The target is a DUF1311 domain-containing protein from Comamonadaceae, possibly one domain of it.

Target sequence: MQRWVVMGLSLWLLAWGAAAQTRGDQAFTCQRAASKIDGLIEDWHAMVLEYQAEAKNPSVLQMWAEHRKGRLKTNFQKHCNRQWENHQAIFVCFSGSVTELGLALCRQVDTNPNDWQYKP

Starting binder, a nanobody, with residues numbered sequentially along the chain: QVQLVESGGGLVQAGGSLRLSCAASESISSFFGIGWFRQAPGPEREFVATIARIGGITYYRNSVKGRFTISRDNAKNTVYLQMNNMKPEDTAVYYCAAIRFDLSNGGEELTYWGQGTQVTVSS

The predicted pose of the binder on its target:
């Protein structure tokens, strides 16, 4: 990896973190992220079944199960607030997503060495 | 403003190979992800493969995994889809698509599409 590429990626990742700090408060971002996730989870689940190994995406399976029970929006919002300090950039990304592919690609902005996982 | 131009489509015999190219009018490093969709007669567009901006993370439709490889060349602003061991079921119009999040405008997702290139796999 070249020095310029590493520096540019680091600045881009910092910009996502800065957007999380400056664009809106945690409560607003988590509410919007929960709404986006709840609205897109059926399509994201379908994508996991067809495009990714289901055993390797337990978070999406769990979110889909909660959606079918009408509990995902509330539970995701609580999860987001609980995990904000560890994963704020991915929640900012979720809050702006329009498609399930966009949601799936959001993992690339997570700088935490422990990958984001959904735990209700 | 953003233009994506596909090329490399054509007719190939089953078992053969083709390489599709998607040339972008801007730096492909500015996109959050870029990849390929396809549409056969009748069905909706279906996802084929995408490559993320960071780390070269890739996603593939299960039916093409192991046969198709997505890659990019940032210097040429081009994303490639190498299609090996092709099957008649791969026959479709292939579309390049790119996703960007506009961080200056609330982080909203934007999607851009190419015009498509025909791929036909004969028995």
């Amino acid at each position: 990896m070249q020095r310029w590429v590493v520096m540019g990626l680091s600045l881009w990742l910092l910009a996502w973190g800065a957007a999380a700090q400056t664009r809106g408060d945690q409560a607003f971002t988590c509410q919007r992220a929960a709404s986006k996730i709840d609205g897109l989870i059926e399509d994201w689940h379908a994508m996991v079944l067809e495009y990714q190994a289901e055993a390797k995406n337990p978070s999406v399976l769990q979110m889909w199960a909660e959606h079918r029970k009408g509990r995902l929006k509330t539970n995701f919002q609580k999860h987001c607030n609980r995990q904000w300090e560890n994963h704020q950039a991915i929640f900012v990304c979720f809050s702006g997503s329009v498609t399930e592919l966009g949601l799936a690609l959001c993992r690339q902005v997570d700088t935490n060495p422990n990958d984001w996982q959904y735990k209700p | 403003q953003v233009q994506l131009v596909e090329s490399g489509g054509g007719l190939v015999q089953a078992g053969g190979s083709l390489r599709l190219s998607c040339a972008a009018s801007e730096s492909i490093s500015s996109f959050f992800g870029i990849g390929w969709f396809r549409q056969a007669p009748g069905p909706e567009r279906e996802f084929v493969a995408t490559i993320a901006r960071i780390g070269g993370i890739t996603y593939y439709r299960n039916s093409v995994k192991g046969r198709f490889t997505i890659s990019r060349d940032n210097a040429k602003n081009t994303v490639y889809l190498q299609m090996n061991n092709m099957k008649p079921e791969d026959t479709a119009v292939y579309y390049c698509a790119a996703i960007r999040f506009d961080l200056s405008n609330g982080g909203e997702e934007l999607t851009y599409w190419g015009q498509g290139t025909q791929v036909t796999v004969s028995s």

Every structure and every outcome below is computed, not measured: a change in binding means a change in how a structure prediction model scores that variant's interface.

## Round 1: Y59K

Binding to the target under Y59K is predicted to be impaired, compared with the starting design, which serves as the first template. Tyr59 sits in CDR2. In the template its side chain hydrogen-bonds to the backbone of the target's Ala104 and rests against Ala104 and Leu105. With Lys59 the model settles on no reliable arrangement, so there are no new contacts to read. A likely reason is that a charged lysine is a poor replacement for an aromatic ring beside the apolar side chains of Ala104 and Leu105. The mutation is dropped, and the template keeps Tyr59.

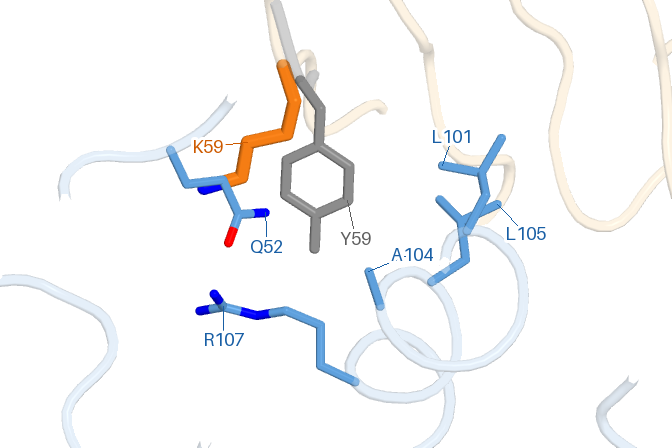
Close-up of Y59K, modelled on the earlier design's pose, with the old side chain in gray, the new one in orange and target residues Gln52, Leu101, Ala104, Leu105 and Arg107 in blue. Here and below, any dashes link polar atoms that lie close in one sampled model; only those that persist from model to model count as bonds in the text.

## Round 2: T50L, Y59I and T111W

T50L, Y59I and T111W are evaluated together for their effect on binding to the target, and the predicted call is favorable. Positions 50 and 59 are in CDR2, and 111 is in CDR3. Thr50 touches only the target's Leu101, while Leu50 reaches both Leu101 and Leu105. Trp111 also lies against Leu101, where Thr111 had no lasting contact. Ile59, by contrast, gives up the tyrosine's hydrogen bond and keeps only marginal contact with Tyr51, Ala104 and Leu105.

Elsewhere, the binder's Ile57 gains contact with the target's Arg107 and Gln108, while Phe32 and Ile54 both move off Trp12, and Ile54 also leaves Leu9. The added apolar surface around Leu101 probably helps, but the round cannot say which mutation matters most. All three carry forward into the new template.

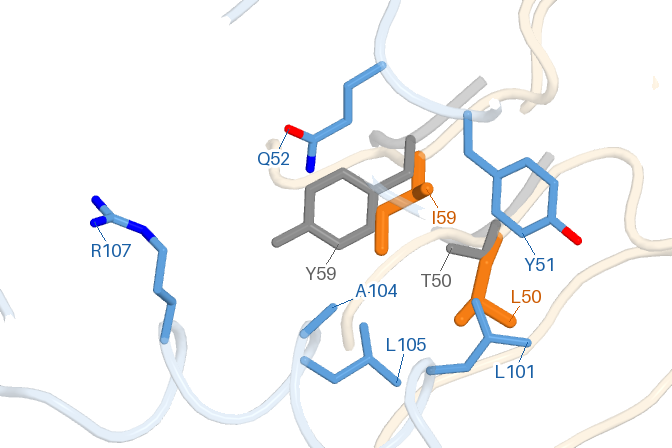
Close-up of Y59I and T50L, with target residues Tyr51, Gln52, Leu101, Ala104, Leu105 and Arg107.

## Round 3: L50A

Relative to the template, L50A is predicted to weaken the association with the target. This round tests one of the new CDR2 residues alone. Leu50 lies against the target's Leu101 and Leu105, and Ala50 holds no steady contact with either. The binder's Ile59 picks up Leu105, but Phe101 in CDR3 lets go of Cys93. The simplest inference is that alanine is too small to replace leucine's apolar contact with the two target leucines. Leu50 stays.

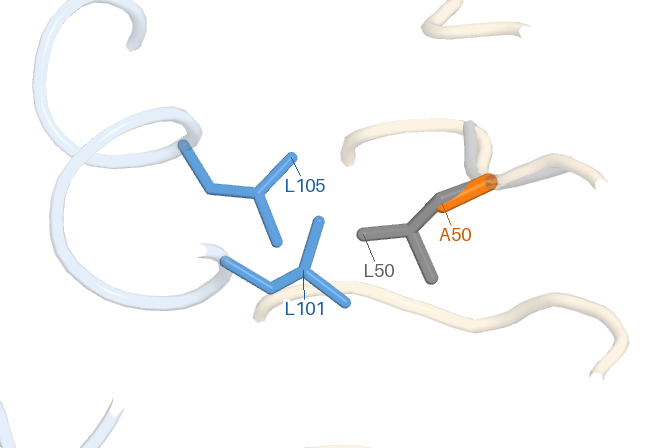
Close-up of L50A, with target residues Leu101 and Leu105.

## Round 4: F101W, G106D and E108D

The combined F101W, G106D and E108D change is predicted to hurt binding. All three positions are in CDR3. Trp101 keeps the contacts Phe101 had with the target's Cys93, Gly96 and Ser97, and adds Gly102. Asp108 forms a salt bridge with the target's Arg32, whereas Glu108 made only slight contact with Gly96. On the other side of the ledger, Gly106 had a backbone hydrogen bond to Arg32, and Asp106 is left with only a glancing contact there.

That lost hydrogen bond may contribute, but the contacts do not fully explain the result, and the three mutations cannot be separated. None is kept.

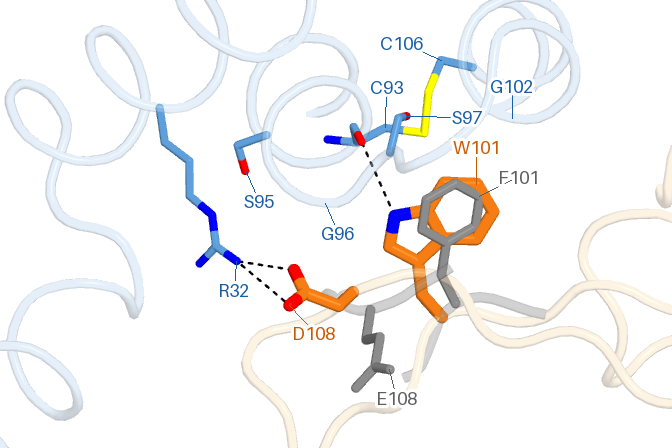
Close-up of F101W and E108D, with target residues Arg32, Cys93, Ser95, Gly96, Ser97, Gly102 and Cys106.

## Round 5: L50T

Binding verdict, L50T in the binder: worsened, according to the prediction. This puts the starting design's threonine back at position 50 while Ile59 and Trp111 remain. Thr50 still touches the target's Leu101 but loses Leu105. The binder also shifts on the target: Ile54 gains Gln108 and Ile99 gains Leu101, while the framework residue Phe37 loses Leu101.

As with alanine, the likely cost is apolar contact, since threonine is smaller and more polar than leucine. Leu50 remains in the template.

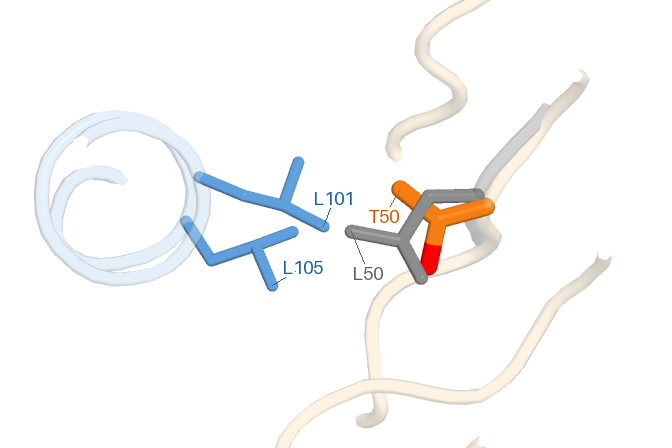
Close-up of L50T, with target residues Leu101 and Leu105.

## Round 6: L50T, I57T and W111T

With L50T, I57T and W111T made together, binding to the target is predicted to be badly impaired, a large drop against the template. Three apolar side chains become threonine at once. Thr50 has only weak contact with the target's Leu101 and Leu105. Thr57 loses the contacts Ile57 made with Arg107 and Gln108, and Trp111's contact with Leu101 disappears. Ile99 moves onto Leu101, which does not make up the difference.

L50T is already unfavorable alone, and the drop here is larger. That suggests the other two changes, or the combination, add to the loss, though their shares are unknown. The template is unchanged.

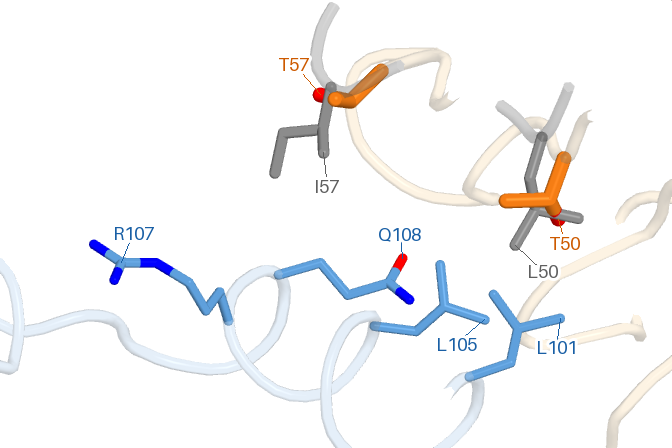
Close-up of L50T and I57T, with target residues Leu101, Leu105, Arg107 and Gln108.

## Round 7: I54L

I54L is evaluated for its effect on binding to the target, and the predicted call is favorable. Position 54 is in CDR2. Ile54 contributes a backbone hydrogen bond to the target's Gln108. Leu54 keeps that bond, and its side chain also lies against Trp12 and Gln108.

Leucine and isoleucine are equally apolar and similar in size, so the gain probably comes from the different shape of the side chain. Leu54 joins the template.

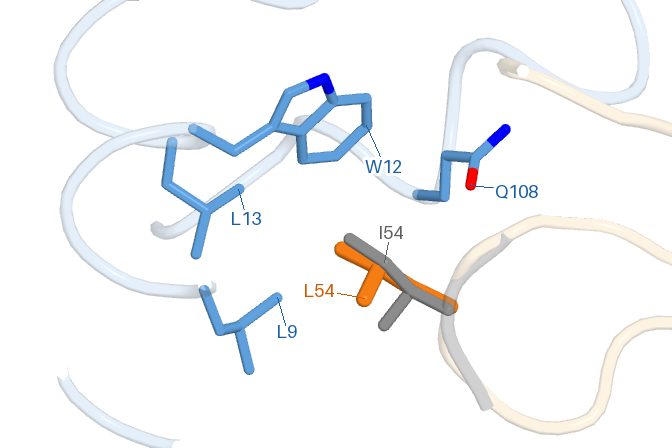
Close-up of I54L, with the old binder laid onto the new pose and target residues Leu9, Trp12, Leu13 and Gln108.

## Round 8: F101Y

Relative to the template, F101Y is predicted to strengthen the association with the target. Phe101 is in CDR3, against the target's Trp16, Cys93, Gly96, Ser97 and Gly102. Tyr101 keeps all of these contacts, and its side chain adds hydrogen bonds to Ser97 and to the backbone of Gly102. The one recorded loss is Leu54's contact with Gln108.

The likely reason is plain: tyrosine keeps the aromatic ring and brings a hydroxyl that can hydrogen-bond. Tyr101 carries forward.

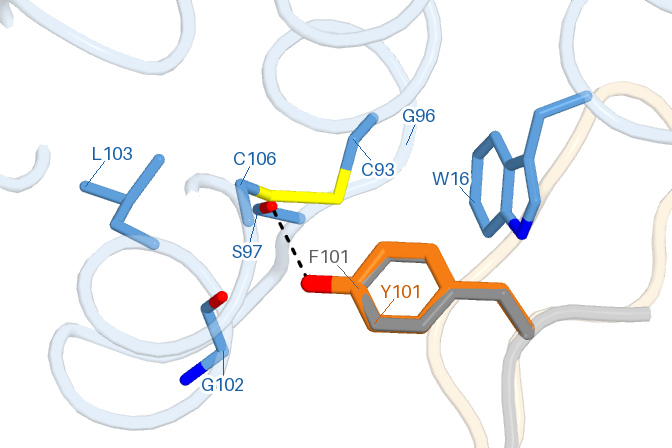
Close-up of F101Y, with target residues Trp16, Cys93, Gly96, Ser97, Gly102, Leu103 and Cys106.

## Round 9: L54N and G55L

The paired L54N and G55L change is predicted to hurt binding. Both positions are in CDR2. Asn54 retains the backbone hydrogen bond to the target's Gln108 but loses Leu54's contacts with Trp12 and Leu13. Next door, Leu55 gains contact with Gln108, where Gly55 had nothing steady.

Ile59 and Ile99 pick up Leu101 and Leu105 respectively, while Arg53 leaves Trp12 and Asn62 loses a hydrogen bond to the backbone of Gln52. Replacing an apolar side chain with a polar one near Trp12 and Leu13 is a plausible cost, but G55L could also be to blame. Neither is kept.

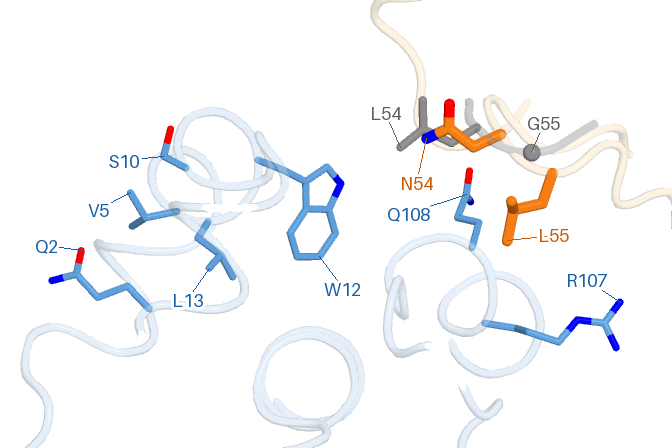
Close-up of L54N and G55L, with target residues Gln2, Val5, Ser10, Trp12, Leu13, Arg107 and Gln108.

## Round 10: F32N

Binding verdict, F32N in the binder: worsened, as predicted by the model. Phe32, in CDR1, spreads over the target's Trp12, Trp16, Cys93, Leu105, Cys106, Gln108 and Val109, and its backbone hydrogen-bonds to Gln108. Asn32 contacts only Gln108, with its side chain now bonding to that residue's backbone.

Arg53 gains a similar side-chain bond to the Gln108 backbone, yet both Arg53 and Leu54 come away from Trp12. The likely problem is that a small polar side chain cannot replace a large aromatic one on this mostly apolar surface. Phe32 stays.

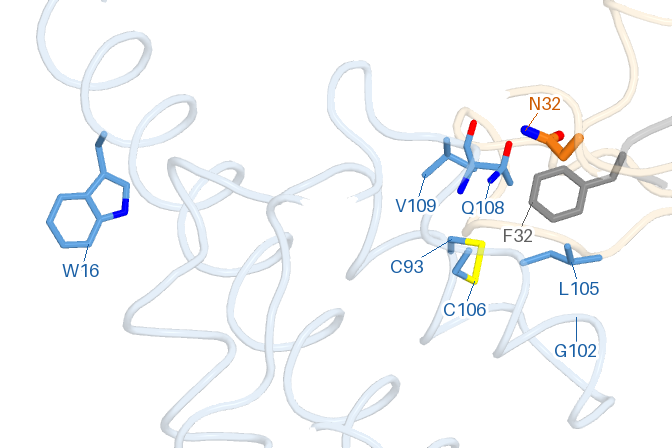
Close-up of F32N, with target residues Trp16, Cys93, Gly102, Leu105, Cys106, Gln108 and Val109.

## Round 11: L54I

Binding to the target under L54I is predicted to be preserved, about level with the template. This reverses round 7, but now with Tyr101 in place. Ile54 keeps the contacts with the target's Trp12 and Leu13 and the backbone hydrogen bond to Gln108, and also touches the Gln108 side chain. Asn62 loses its hydrogen bond to the backbone of Gln52.

With Tyr101 present, the two aliphatic residues seem nearly interchangeable, perhaps because they are so alike in size and polarity. With no gain to bank, the template keeps Leu54.

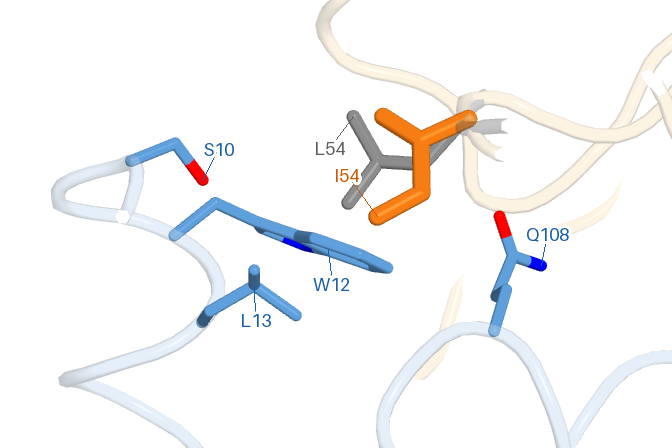
Close-up of L54I, with target residues Ser10, Trp12, Leu13 and Gln108.

## Round 12: A52H

A52H is evaluated for its effect on binding to the target, and the predicted call is strongly unfavorable. Ala52 is in CDR2, making light contact with the target's Leu105 and Gln108. With His52 the model finds no arrangement it can rely on, so the new contacts cannot be described. The probable issue is size: histidine is much bulkier than alanine at a position already close to the target. Ala52 stays.

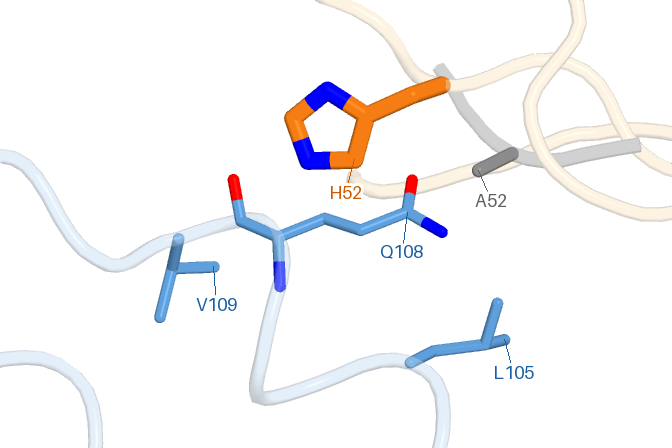
Close-up of A52H, with target residues Leu105, Gln108 and Val109.

## Round 13: L54R

Relative to the template, L54R is predicted to weaken the association with the target. Arg54 keeps the backbone hydrogen bond to the target's Gln108 but gives up Trp12 and Leu13. Phe32 also pulls away from Trp12 and Trp16.

There are gains, with Ile99 reaching Leu105 and Glu108 forming a salt bridge with Lys36, but they do not appear to compensate. The inference is that here the arginine gives up apolar contact while its charge finds no partner on the target. Leu54 stays.

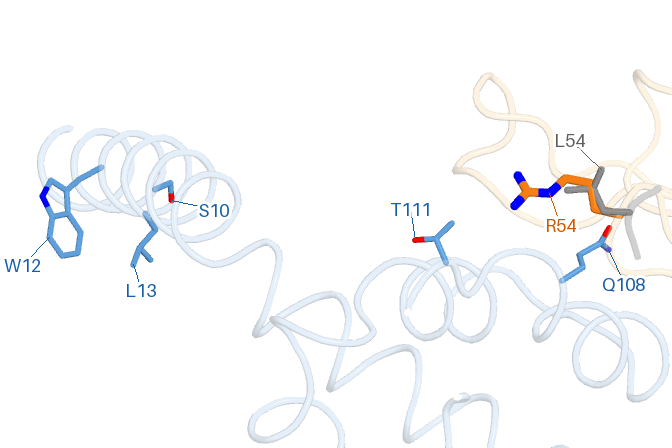
Close-up of L54R, with target residues Ser10, Trp12, Leu13, Gln108 and Thr111.

## Round 14: A52Y

The A52Y change is predicted to hurt binding, and by a wide margin. As with histidine, the model gives no dependable placement for Tyr52, so only the loss of Ala52's light contact with the target's Leu105 and Gln108 can be noted. Tyrosine is bulkier still and its ring is differently polar, which again points to size as the likely obstacle. The template keeps Ala52.

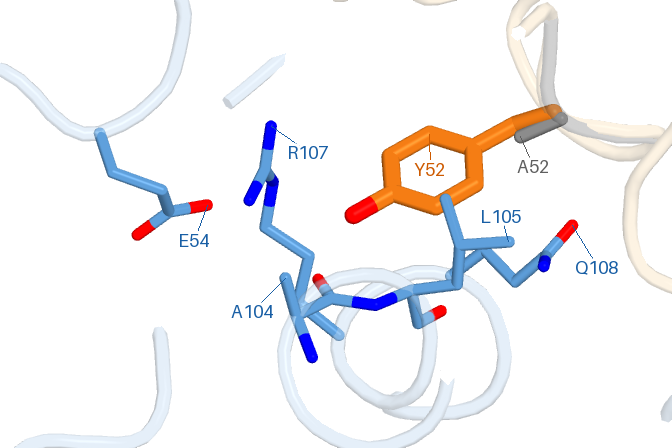
Close-up of A52Y, modelled on the earlier design's pose, with target residues Glu54, Ala104, Leu105, Arg107 and Gln108.

## Round 15: L54R and Y101H

Binding verdict, L54R with Y101H in the binder: improved, by prediction. The binder shifts on the target, and Arg54 now finds partners. Its side chain hydrogen-bonds to the backbone of the target's Gln108 and Asp110 and lies against Asp110, Thr111 and Pro113, while its own backbone keeps the bond to Gln108.

His101 holds Cys93 and Ser97, gains Cys106 and keeps a hydrogen bond to the backbone of Gly102, but loses Trp16 and the bond to Ser97. Phe32 gives up Trp12, Trp16 and Cys93, while Ala52 and Arg53 gain contact with Gln108 and Ile99 gains Leu105.

A positive arginine suits the neighborhood of a negative aspartate, which may be part of the gain. L54R alone is unfavorable, so the benefit depends on the pairing or on Y101H, which is not tested alone. Both mutations enter the template.

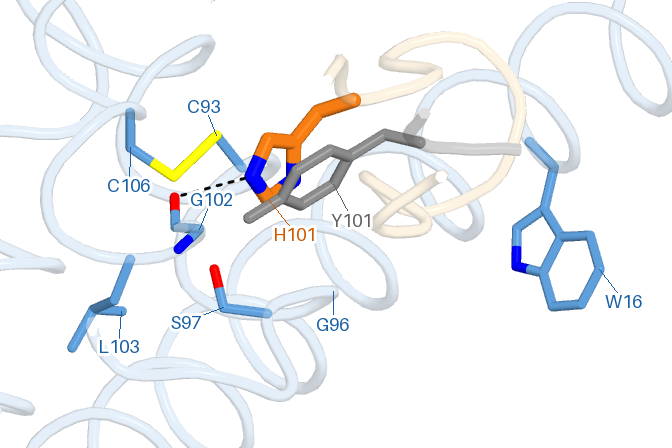
Close-up of Y101H, with target residues Trp16, Cys93, Gly96, Ser97, Gly102, Leu103 and Cys106.

## Round 16: G107A

Binding to the target under G107A is predicted to be impaired. Gly107 is in CDR3, in slight contact with the target's Val92, Cys93, Gly96 and Ser97. Ala107 has equally slight contact with Arg32 and Gly96.

The larger changes are elsewhere. Phe32 regains Cys93 and its backbone bond to Gln108, and Ile57 gains Arg107. In exchange, Arg53 loses its side-chain bond to the Gln108 backbone, Ile99 loses Leu105 and His101 loses Ser97. Even one added methyl group may disturb this part of the loop. Gly107 stays.

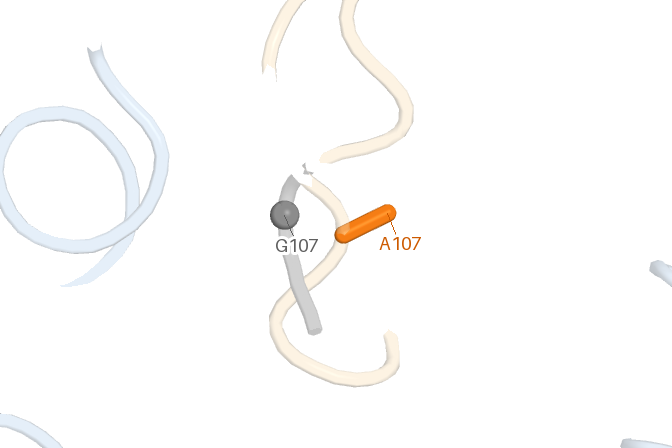
Close-up of G107A, with the old binder laid onto the new pose and no target residue close enough to be drawn.

## Round 17: G107L

G107L is evaluated for its effect on binding to the target, and the predicted call is unfavorable. Leu107 has only faint contact with the target's Gly96. The rearrangement matches the alanine variant: Phe32 and Ile57 make the same gains, and Arg53, Ile99 and His101 suffer the same losses. Two side chains of different size give the same result, which suggests that position 107 favors having no side chain at all. The template keeps Gly107.

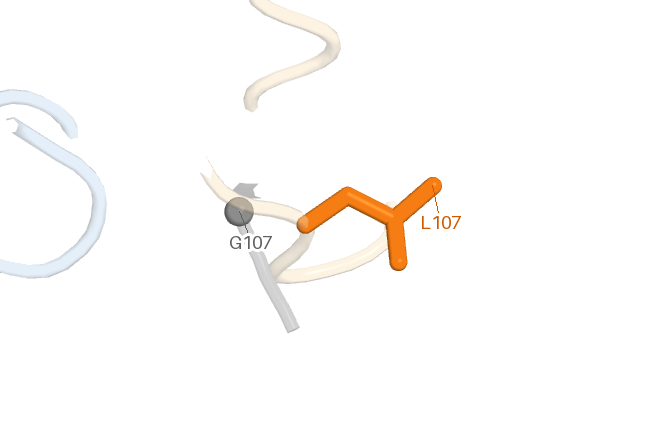
Close-up of G107L, with the old binder laid onto the new pose and no target residue close enough to be drawn.

## Where the design ends up

The best design is the one from round 15, predicted to bind far better than the start. It differs by T50L, I54R, Y59I, F101H and T111W.

Final binder sequence: QVQLVESGGGLVQAGGSLRLSCAASESISSFFGIGWFRQAPGPEREFVALIARRGGITIYRNSVKGRFTISRDNAKNTVYLQMNNMKPEDTAVYYCAAIRHDLSNGGEELWYWGQGTQVTVSS

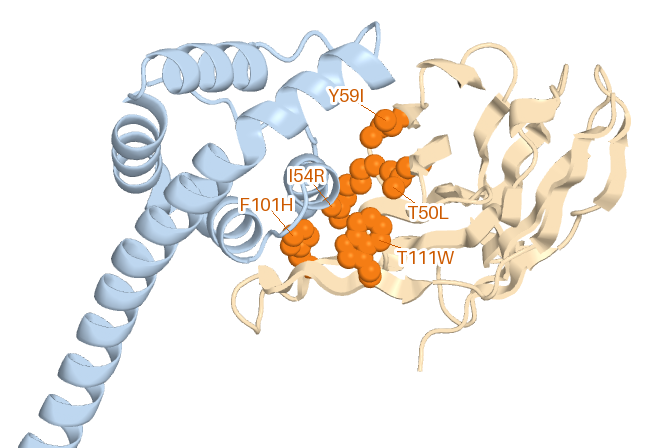
The whole final complex, with the target in pale blue, the binder in pale orange and the side chains that differ from the start as orange spheres.

## What this target wants from a binder

The predictions favor an apolar CDR2 residue against the target's Leu101 and Leu105. Leucine at position 50 is the best supported choice, since alanine and threonine each lose ground alone. Position 32 favors a large aromatic: phenylalanine outperforms asparagine, even though it makes fewer contacts in the final design.

Position 52 should stay small, as histidine and tyrosine are both strongly disfavored. Position 107 favors glycine over alanine and leucine.

Position 54 depends on its surroundings. Leucine or isoleucine suits the pose that faces Trp12 and Leu13, while arginine pays off only alongside His101, where it reaches Asp110. Position 101 favors a ring that can also hydrogen-bond: tyrosine beats phenylalanine in a direct test, while histidine is supported only together with Arg54.

Some lessons stay tentative. Lysine at 59 is disfavored, but isoleucine there and tryptophan at 111 arrived together with Leu50, and Trp111 has no listed contact in the final interface. Keeping Ile57 apolar looks sensible, though its replacement was tried only in a group. Above all, the predictions advise against trading apolar contact for small polar side chains at 50 and 32, and against adding bulk at 52 or 107.